Reading an antibody interface with an ABM domain-containing protein

The starting design is an antibody Fv that sits across helices and adjoining loops of an ABM domain-containing protein from the Terrabacteria group. All structures and binding effects described here are inferred by computation, not observed in experiments.

Target: MEHVRIATYEIKKGSFQEIADVAKTGMLRTFQEQPGFIRYGLADLGDKTCLSLSLWETRHAADSSVPVAANWVREHMSDRVELRSSLIGDFAFNEGTLAKV

Starting design: VH: EVQLQESGPSLVKPSQTLSLTCSVTGDSISLNFWSWIRKFPGNKLEYMGYIDPGGYTYYHPSLKSRISITRDTSKNQHYLQLSSVTTEDTATYYCANIHLEYWGEGTLVTVSA VL: DIVLTQSPATLSVTPGDSVSLSCRASQSVLDHLHWYQQKSHESPRLLIKYATERESGIPSRFSGSGSGTDFTLSINSVETEDFGMYFCQQRFRGRNTFGGGTKLEIK

Here is the predicted structure of the unmutated complex.
Amino acid sequence: MEHVRIATYEIKKGSFQEIADVAKTGMLRTFQEQPGFIRYGLADLGDKTCLSLSLWETRHAADSSVPVAANWVREHMSDRVELRSSLIGDFAFNEGTLAKV
Amino acid sequence: EVQLQESGPSLVKPSQTLSLTCSVTGDSISLNFWSWIRKFPGNKLEYMGYIDPGGYTYYHPSLKSRISITRDTSKNQHYLQLSSVTTEDTATYYCANIHLEYWGEGTLVTVSA
Amino acid sequence: DIVLTQSPATLSVTPGDSVSLSCRASQSVLDHLHWYQQKSHESPRLLIKYATERESGIPSRFSGSGSGTDFTLSINSVETEDFGMYFCQQRFRGRNTFGGGTKLEIK
Repeated sequence: MEHVRIATYEIKKGSFQEIADVAKTGMLRTFQEQPGFIRYGLADLGDKTCLSLSLWETRHAADSSVPVAANWVREHMSDRVELRSSLIGDFAFNEGTLAKV
Repeated sequence: EVQLQESGPSLVKPSQTLSLTCSVTGDSISLNFWSWIRKFPGNKLEYMGYIDPGGYTYYHPSLKSRISITRDTSKNQHYLQLSSVTTEDTATYYCANIHLEYWGEGTLVTVSA
Repeated sequence: DIVLTQSPATLSVTPGDSVSLSCRASQSVLDHLHWYQQKSHESPRLLIKYATERESGIPSRFSGSGSGTDFTLSINSVETEDFGMYFCQQRFRGRNTFGGGTKLEIK
């Protein structure tokens, strides 16, 4: 069963792309070192708001991801983003279509 | 500057619990990962486990039944307890941050009857 | 667990020689492979993080390469202060392990 953490941030300083570039090497590497990590994504929602999405193998791993993310943000993004919401959910389903080869 | 210092007894008897303290200056323990590592005679290193910023712990599977890592954020300290020790637990014990950039000086613990 | 195998176990060299130390992981760790030096009576010192990124204050004669399962630490023109133990370490998916080490000693 996969567990999702969804967070939204207000961008206080800088562009979305600048934030995304730092997150792709910094936050992604941090998550890749955590037990149960599956996937991480960052999406621009417009209006200086971005979405952080991560997937975890266990509820414990998803719960642990919250303070891990907060610590990374505090160390690397403290004046650039402000957390607006953070939720953890369990998928009822998570289906997709395979890309053509 | 982050500084770490291990403290605790240097001699422990078999079957007792080894207890060590790591004192941290220059950072808040509640906001970071803190690790314990040991070096055996023969220059073998073993990563024992860590405590994350939320207080969640991860332990080496071979130690999981005997190890406890805890913290006291008011003292800026974290602790290692290893129960039921044998002579095979004789090692130099280090505390370090998760990225192993900052290490304590290490403390030799001998397990001997 | 992810096993890190370091080779050779011992390298005997003369100052001025260039050497390469190998670390092979039993499964891919992407770029999450780090190199440490430990001299007698000292704590380990981080040299290279994330396979290729030299830590601040580390001399440029140290370099790292590789990804996935095969990694190399290179020392160009070994100096007398470089003798000691070298360990690789990984933290991929919370499975922290060290290699068995390579001893760099004077010939």

Binder residues are labelled HC (heavy chain) or LC (light chain) and numbered sequentially along each chain; unlabelled residues are the target's. The LC loops surround helical Arg29, Gln32 and Glu33 and reach loop residues Phe37 and Glu57. The HC lies against Gln34, Pro35 and the helical surface from His60 to Glu75. Each variant is built on and compared with the reference, the best design so far.

The first variant combines LC Y50R and R93F. LC Tyr50 rests against Arg29 and hydrogen-bonds to Glu33, while LC Arg93 bonds to the Gln32 and Phe37 backbones and pairs with Glu57. It ranks far lower, and no reliable pose emerges. Placing a positive charge beside Arg29 or a bulky ring at a polar site could each be responsible.

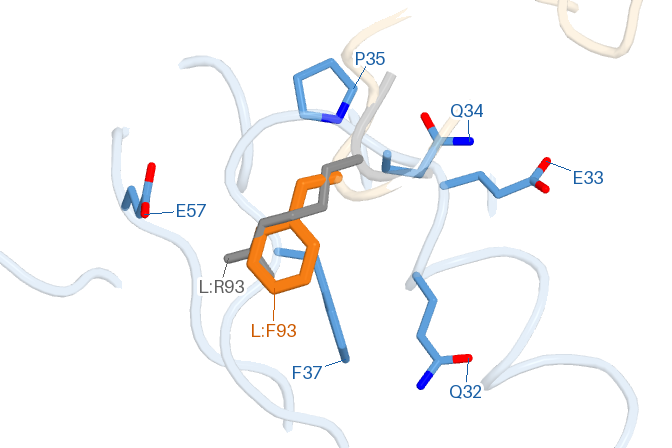
LC R93F near Gln32, Phe37 and Glu57, with the old side chain gray, the new one orange and target residues blue. Each close-up shows one of several predicted models, with close polar atoms joined by dashes; the text follows the consensus of the predictions, so the two can differ.

Next come HC Y58N and LC H32L. HC Tyr58 leans on Pro35; LC His32 touches Arg29, Gln32 and Glu33, hydrogen-bonding to the latter two. The predicted effect is positive, and this becomes the reference. HC Asn58 only grazes Pro35, while LC Leu32 keeps all three neighbors without the hydrogen bonds. HC Asn32 gains a bond to Arg74, and LC Leu30 meets Gln32. Leucine may suit the aliphatic stems of its polar neighbors, though neither mutation is tested alone.

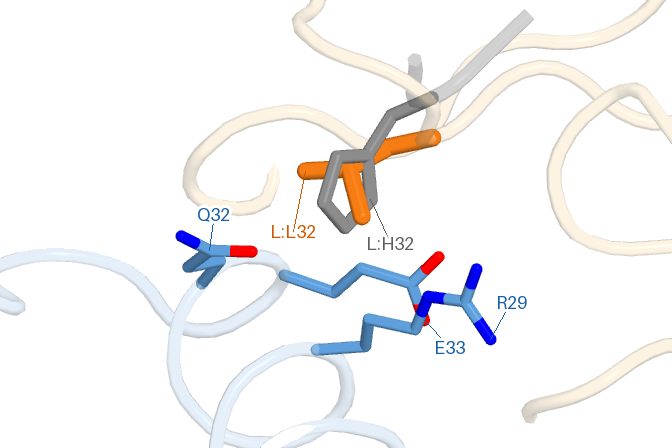
LC H32L beside Arg29, Gln32 and Glu33.

HC D52N and LC L30G alter an aspartate bonded to Ser64 and the leucine touching Gln32. The pair is predicted to be neutral. HC Asn52 bonds to the Ser64 backbone and touches Val68, while LC Gly30 loses contact, so a gain and a loss may cancel.

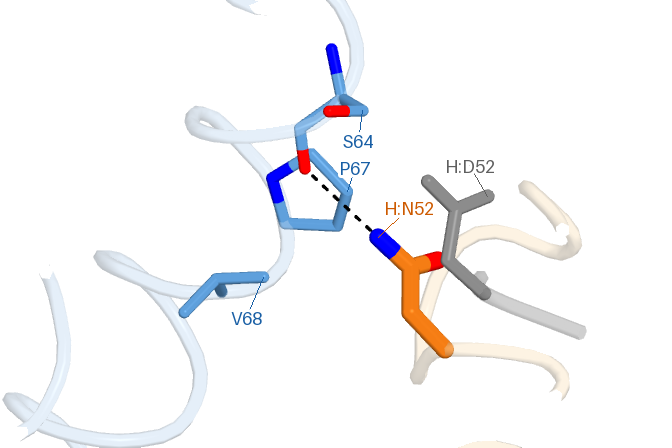
HC D52N with Ser64, Pro67 and Val68.

HC Y56Q and LC D31W replace a ring lying across His60, Asp63 and Ser64 and a salt bridge to Arg29. This variant ranks much lower, with no dependable pose. Losing the broad aromatic contact or crowding Arg29 with tryptophan could explain it.

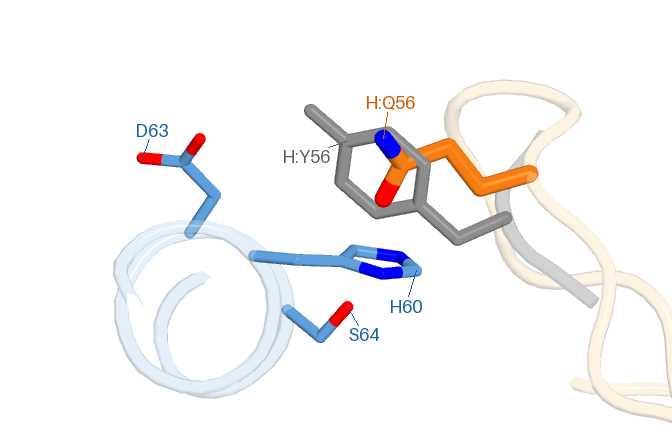
HC Y56Q near His60, Asp63 and Ser64, with the variant laid onto the earlier design's pose.

LC D31E and R93N change the salt-bridge partners of Arg29 and Glu57. The ranking hardly moves. Both bridges disappear, but LC Glu31 still touches Arg29 and LC Asn93 keeps the backbone bond to Gln32. These charge pairs seem dispensable, perhaps because water competes for them.

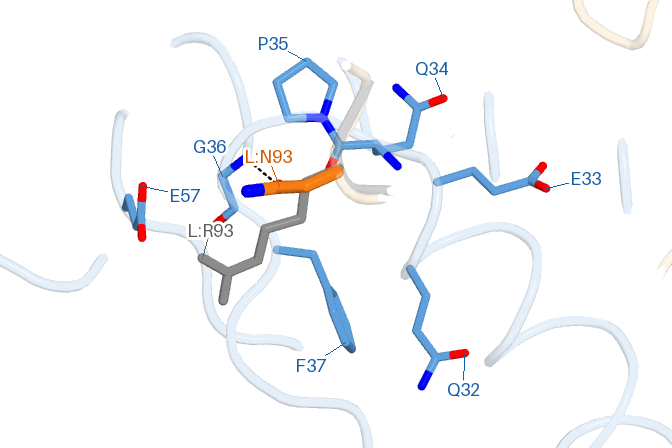
LC R93N with Gln32, Phe37 and Glu57.

HC L31S, at a leucine resting against Arg74, is combined with HC D52N, at the Ser64 contact. The variant ranks higher, and both mutations are carried forward. HC Ser31 makes a backbone hydrogen bond with Arg74, and HC Asn52 bonds to the Ser64 backbone. HC Phe33, Pro53 and Tyr56 add contacts with Gln34, Asn71 and Pro67, respectively, though HC Asn32 releases Arg74. The loops may settle better against the helix, but the credit cannot be divided.

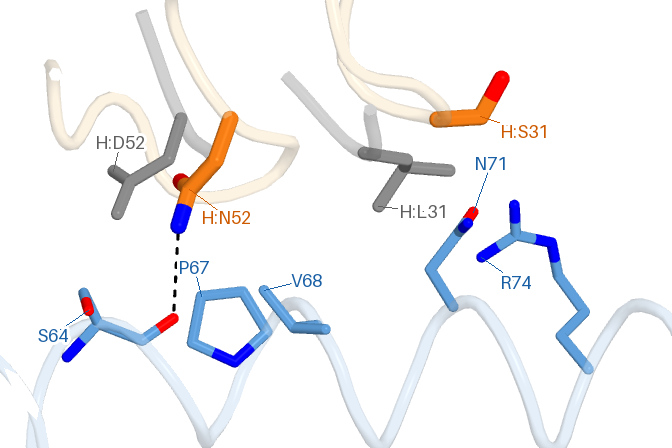
HC L31S and D52N along Ser64, Val68, Asn71 and Arg74.

HC S31R then changes the serine bonded to Arg74. No clear effect is predicted. HC Arg31 makes a backbone bond with Asn71 and touches Arg74, contacts that may offset the repulsion between the two arginines.

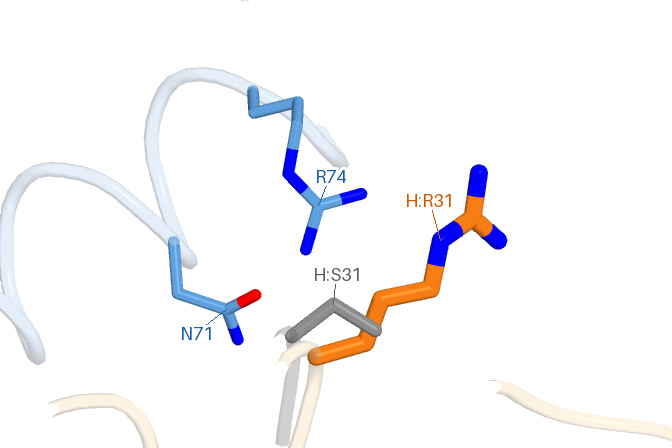
HC S31R beside Asn71 and Arg74.

HC P53Y replaces the proline lying against Asn71 and is predicted to be deleterious. The tyrosine touches Pro67 instead, and HC Phe33 loses Gln34. A large ring may fit poorly where compact proline shapes the loop.

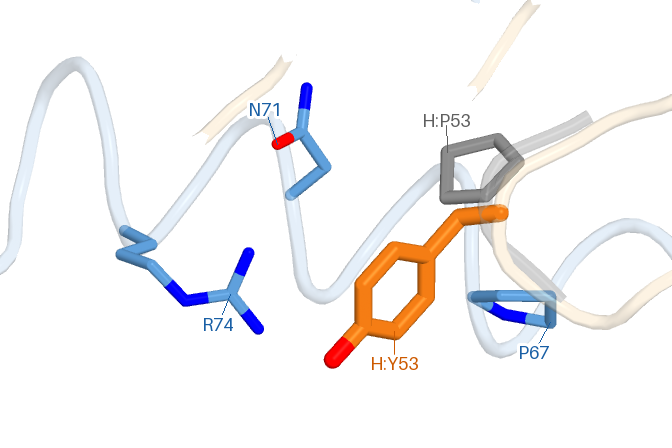
HC P53Y near Pro67, Asn71 and Arg74.

HC F33Y and H99Y modify a ring touching Gln34 and Val68 and a histidine that just brushes Glu33. The result ranks level with the reference. HC Tyr33 keeps Val68 and bonds to Gln34, but HC Tyr50 loses its own bond there, suggesting a simple exchange. HC Tyr99 only skims Thr30 and Glu33.

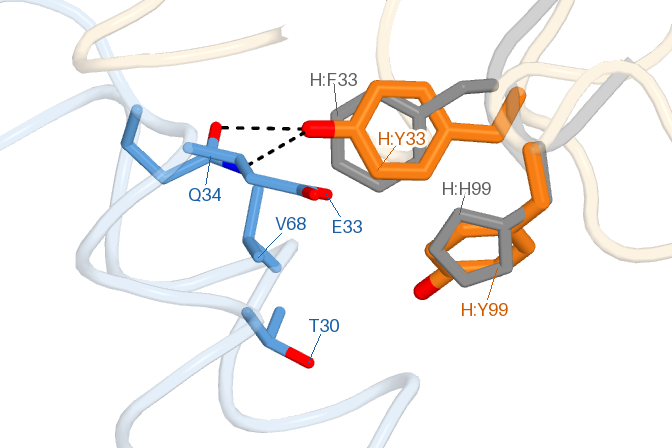
HC F33Y and H99Y with Thr30, Glu33, Gln34 and Val68.

HC N32D adds a charge to a residue in faint contact with Asn71. The predicted effect is neutral. The aspartate stays equally peripheral, probably too loosely engaged to matter.

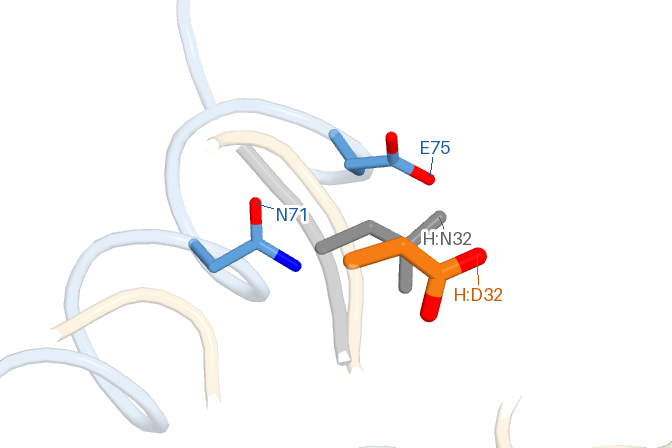
HC N32D near Asn71 and Glu75.

LC N96W changes an asparagine with no consistent target contact. It is predicted to be beneficial and joins the reference. The tryptophan lies against Glu33 and bonds to its backbone, while HC His99 and LC Tyr50 also gain bonds to Glu33. A few packing contacts fade elsewhere. The indole probably fills unused space while supplying a hydrogen-bond donor.

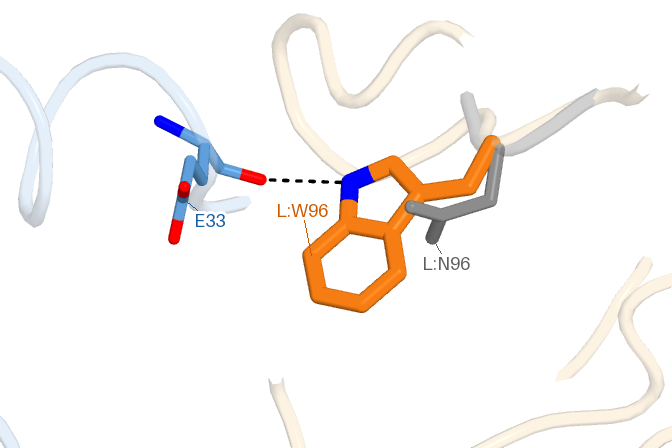
LC N96W beside Glu33.

HC F33S and Y50T shrink the rings that touch Val68 and bond to Gln34, respectively. The variant ranks lower. Neither new side chain holds a target contact, so both are probably too short.

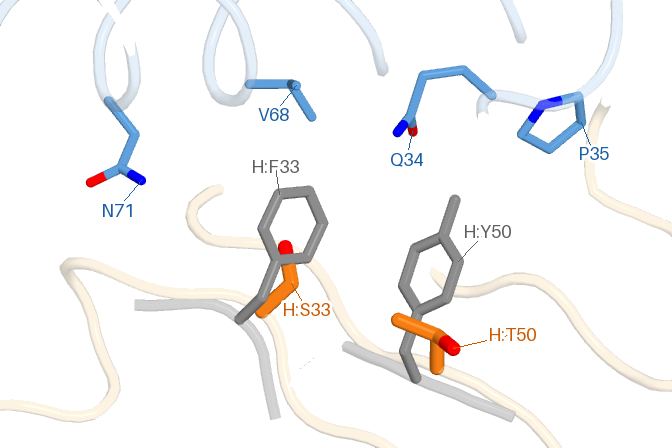
HC F33S and Y50T near Gln34, Pro35 and Val68.

HC P53T and LC R91Q replace the proline against Asn71 and an arginine salt-bridged to Glu33. The predicted effect is strongly negative. HC Thr53 keeps Asn71 and adds a bond to the Pro67 backbone, but LC Gln91 scarcely reaches Gln32 or Glu33. The lost charge pair is a plausible cause, although removing proline may contribute.

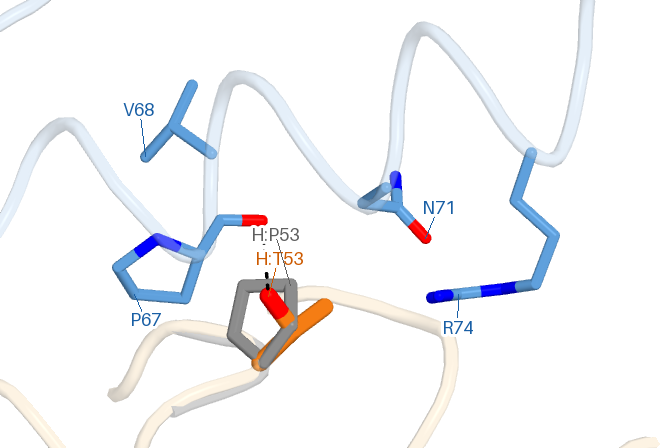
HC P53T with Pro67, Val68 and Asn71.

HC Y50E and LC F92Y change the tyrosine bonded to Gln34 and a phenylalanine at the fringe of Gln32 and Glu33. The pair is predicted to be deleterious. HC Glu50 makes no lasting contact, LC Tyr92 remains marginal, and LC Trp96 loses its bond to the Glu33 backbone. Those lost bonds may account for the drop.

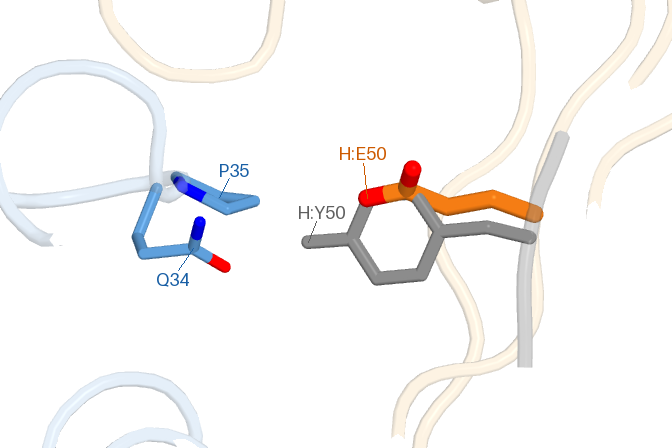
HC Y50E near Gln34 and Pro35.

HC Y50W and LC L32I alter that same tyrosine and the leucine touching Arg29 and Gln32. This variant ranks far lower. HC Trp50 contacts Gln34 and Pro35 without the hydrogen bond, and LC Ile32 loses Arg29. Shape seems to matter beyond hydrophobicity, though either mutation could dominate.

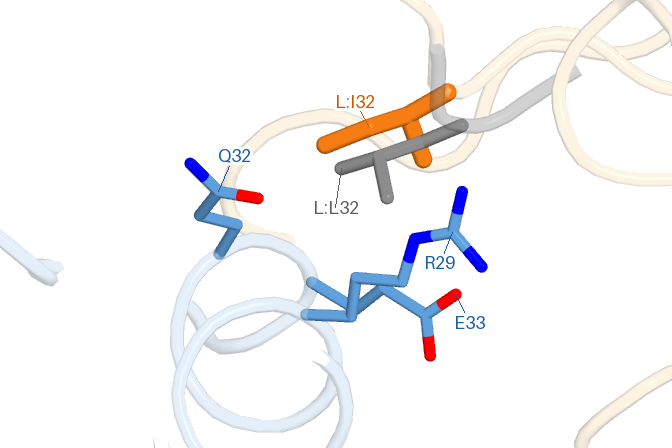
LC L32I beside Arg29, Gln32 and Glu33.

LC G94N adds a side chain to a glycine whose backbone bonds to that of Glu33. The predicted effect is sharply negative. The asparagine bonds to the Gly36 backbone, and the Glu33 bond is gone. Glycine probably permits a close approach or loop conformation that asparagine cannot.

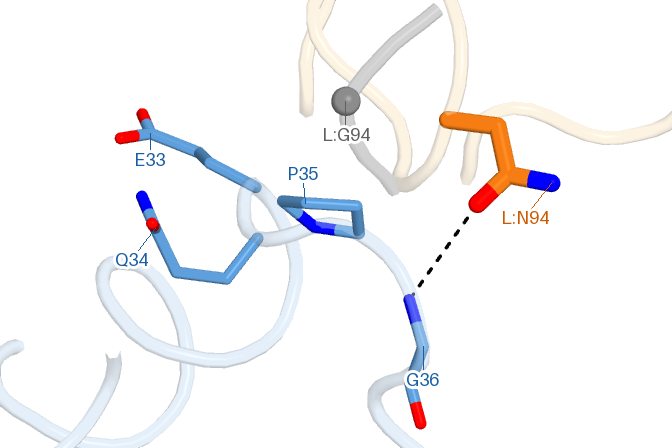
LC G94N with Glu33, Gln34, Pro35 and Gly36.

The best design overall carries HC L31S, D52N and Y58N with LC H32L and N96W. It ranks far higher than the start, and its interface is predicted with confidence.

Final design: VH: EVQLQESGPSLVKPSQTLSLTCSVTGDSISSNFWSWIRKFPGNKLEYMGYINPGGYTNYHPSLKSRISITRDTSKNQHYLQLSSVTTEDTATYYCANIHLEYWGEGTLVTVSA VL: DIVLTQSPATLSVTPGDSVSLSCRASQSVLDLLHWYQQKSHESPRLLIKYATERESGIPSRFSGSGSGTDFTLSINSVETEDFGMYFCQQRFRGRWTFGGGTKLEIK

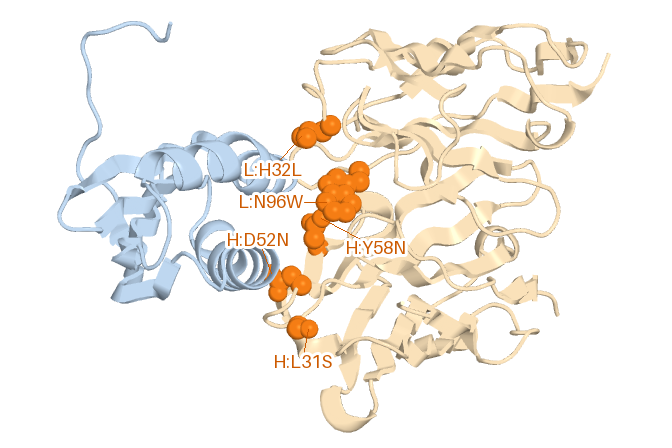
The final complex, with the target pale blue, the binder pale orange and side chains that differ from the start as orange spheres.

The predictions favor a binder that surrounds Glu33, using glycine at LC 94 for backbone pairing and tryptophan at LC 96 for packing and hydrogen bonding. Along the helix, they favor proline over tyrosine at HC 53. Paired mutations, which are less conclusive, support arginine at LC 91 for Glu33, leucine at LC 32 and tyrosine at LC 50 beside Arg29, tyrosine at HC 50 for Gln34, a ring at HC 33 over Val68, and tyrosine at HC 56 across His60 to Pro67. HC 31, HC 32 and the salt bridges from LC 31 and LC 93 appear more forgiving. The changes to avoid are adding a side chain at LC 94, enlarging HC 53 and, probably, trimming the interface rings or removing the positive charge beside Glu33.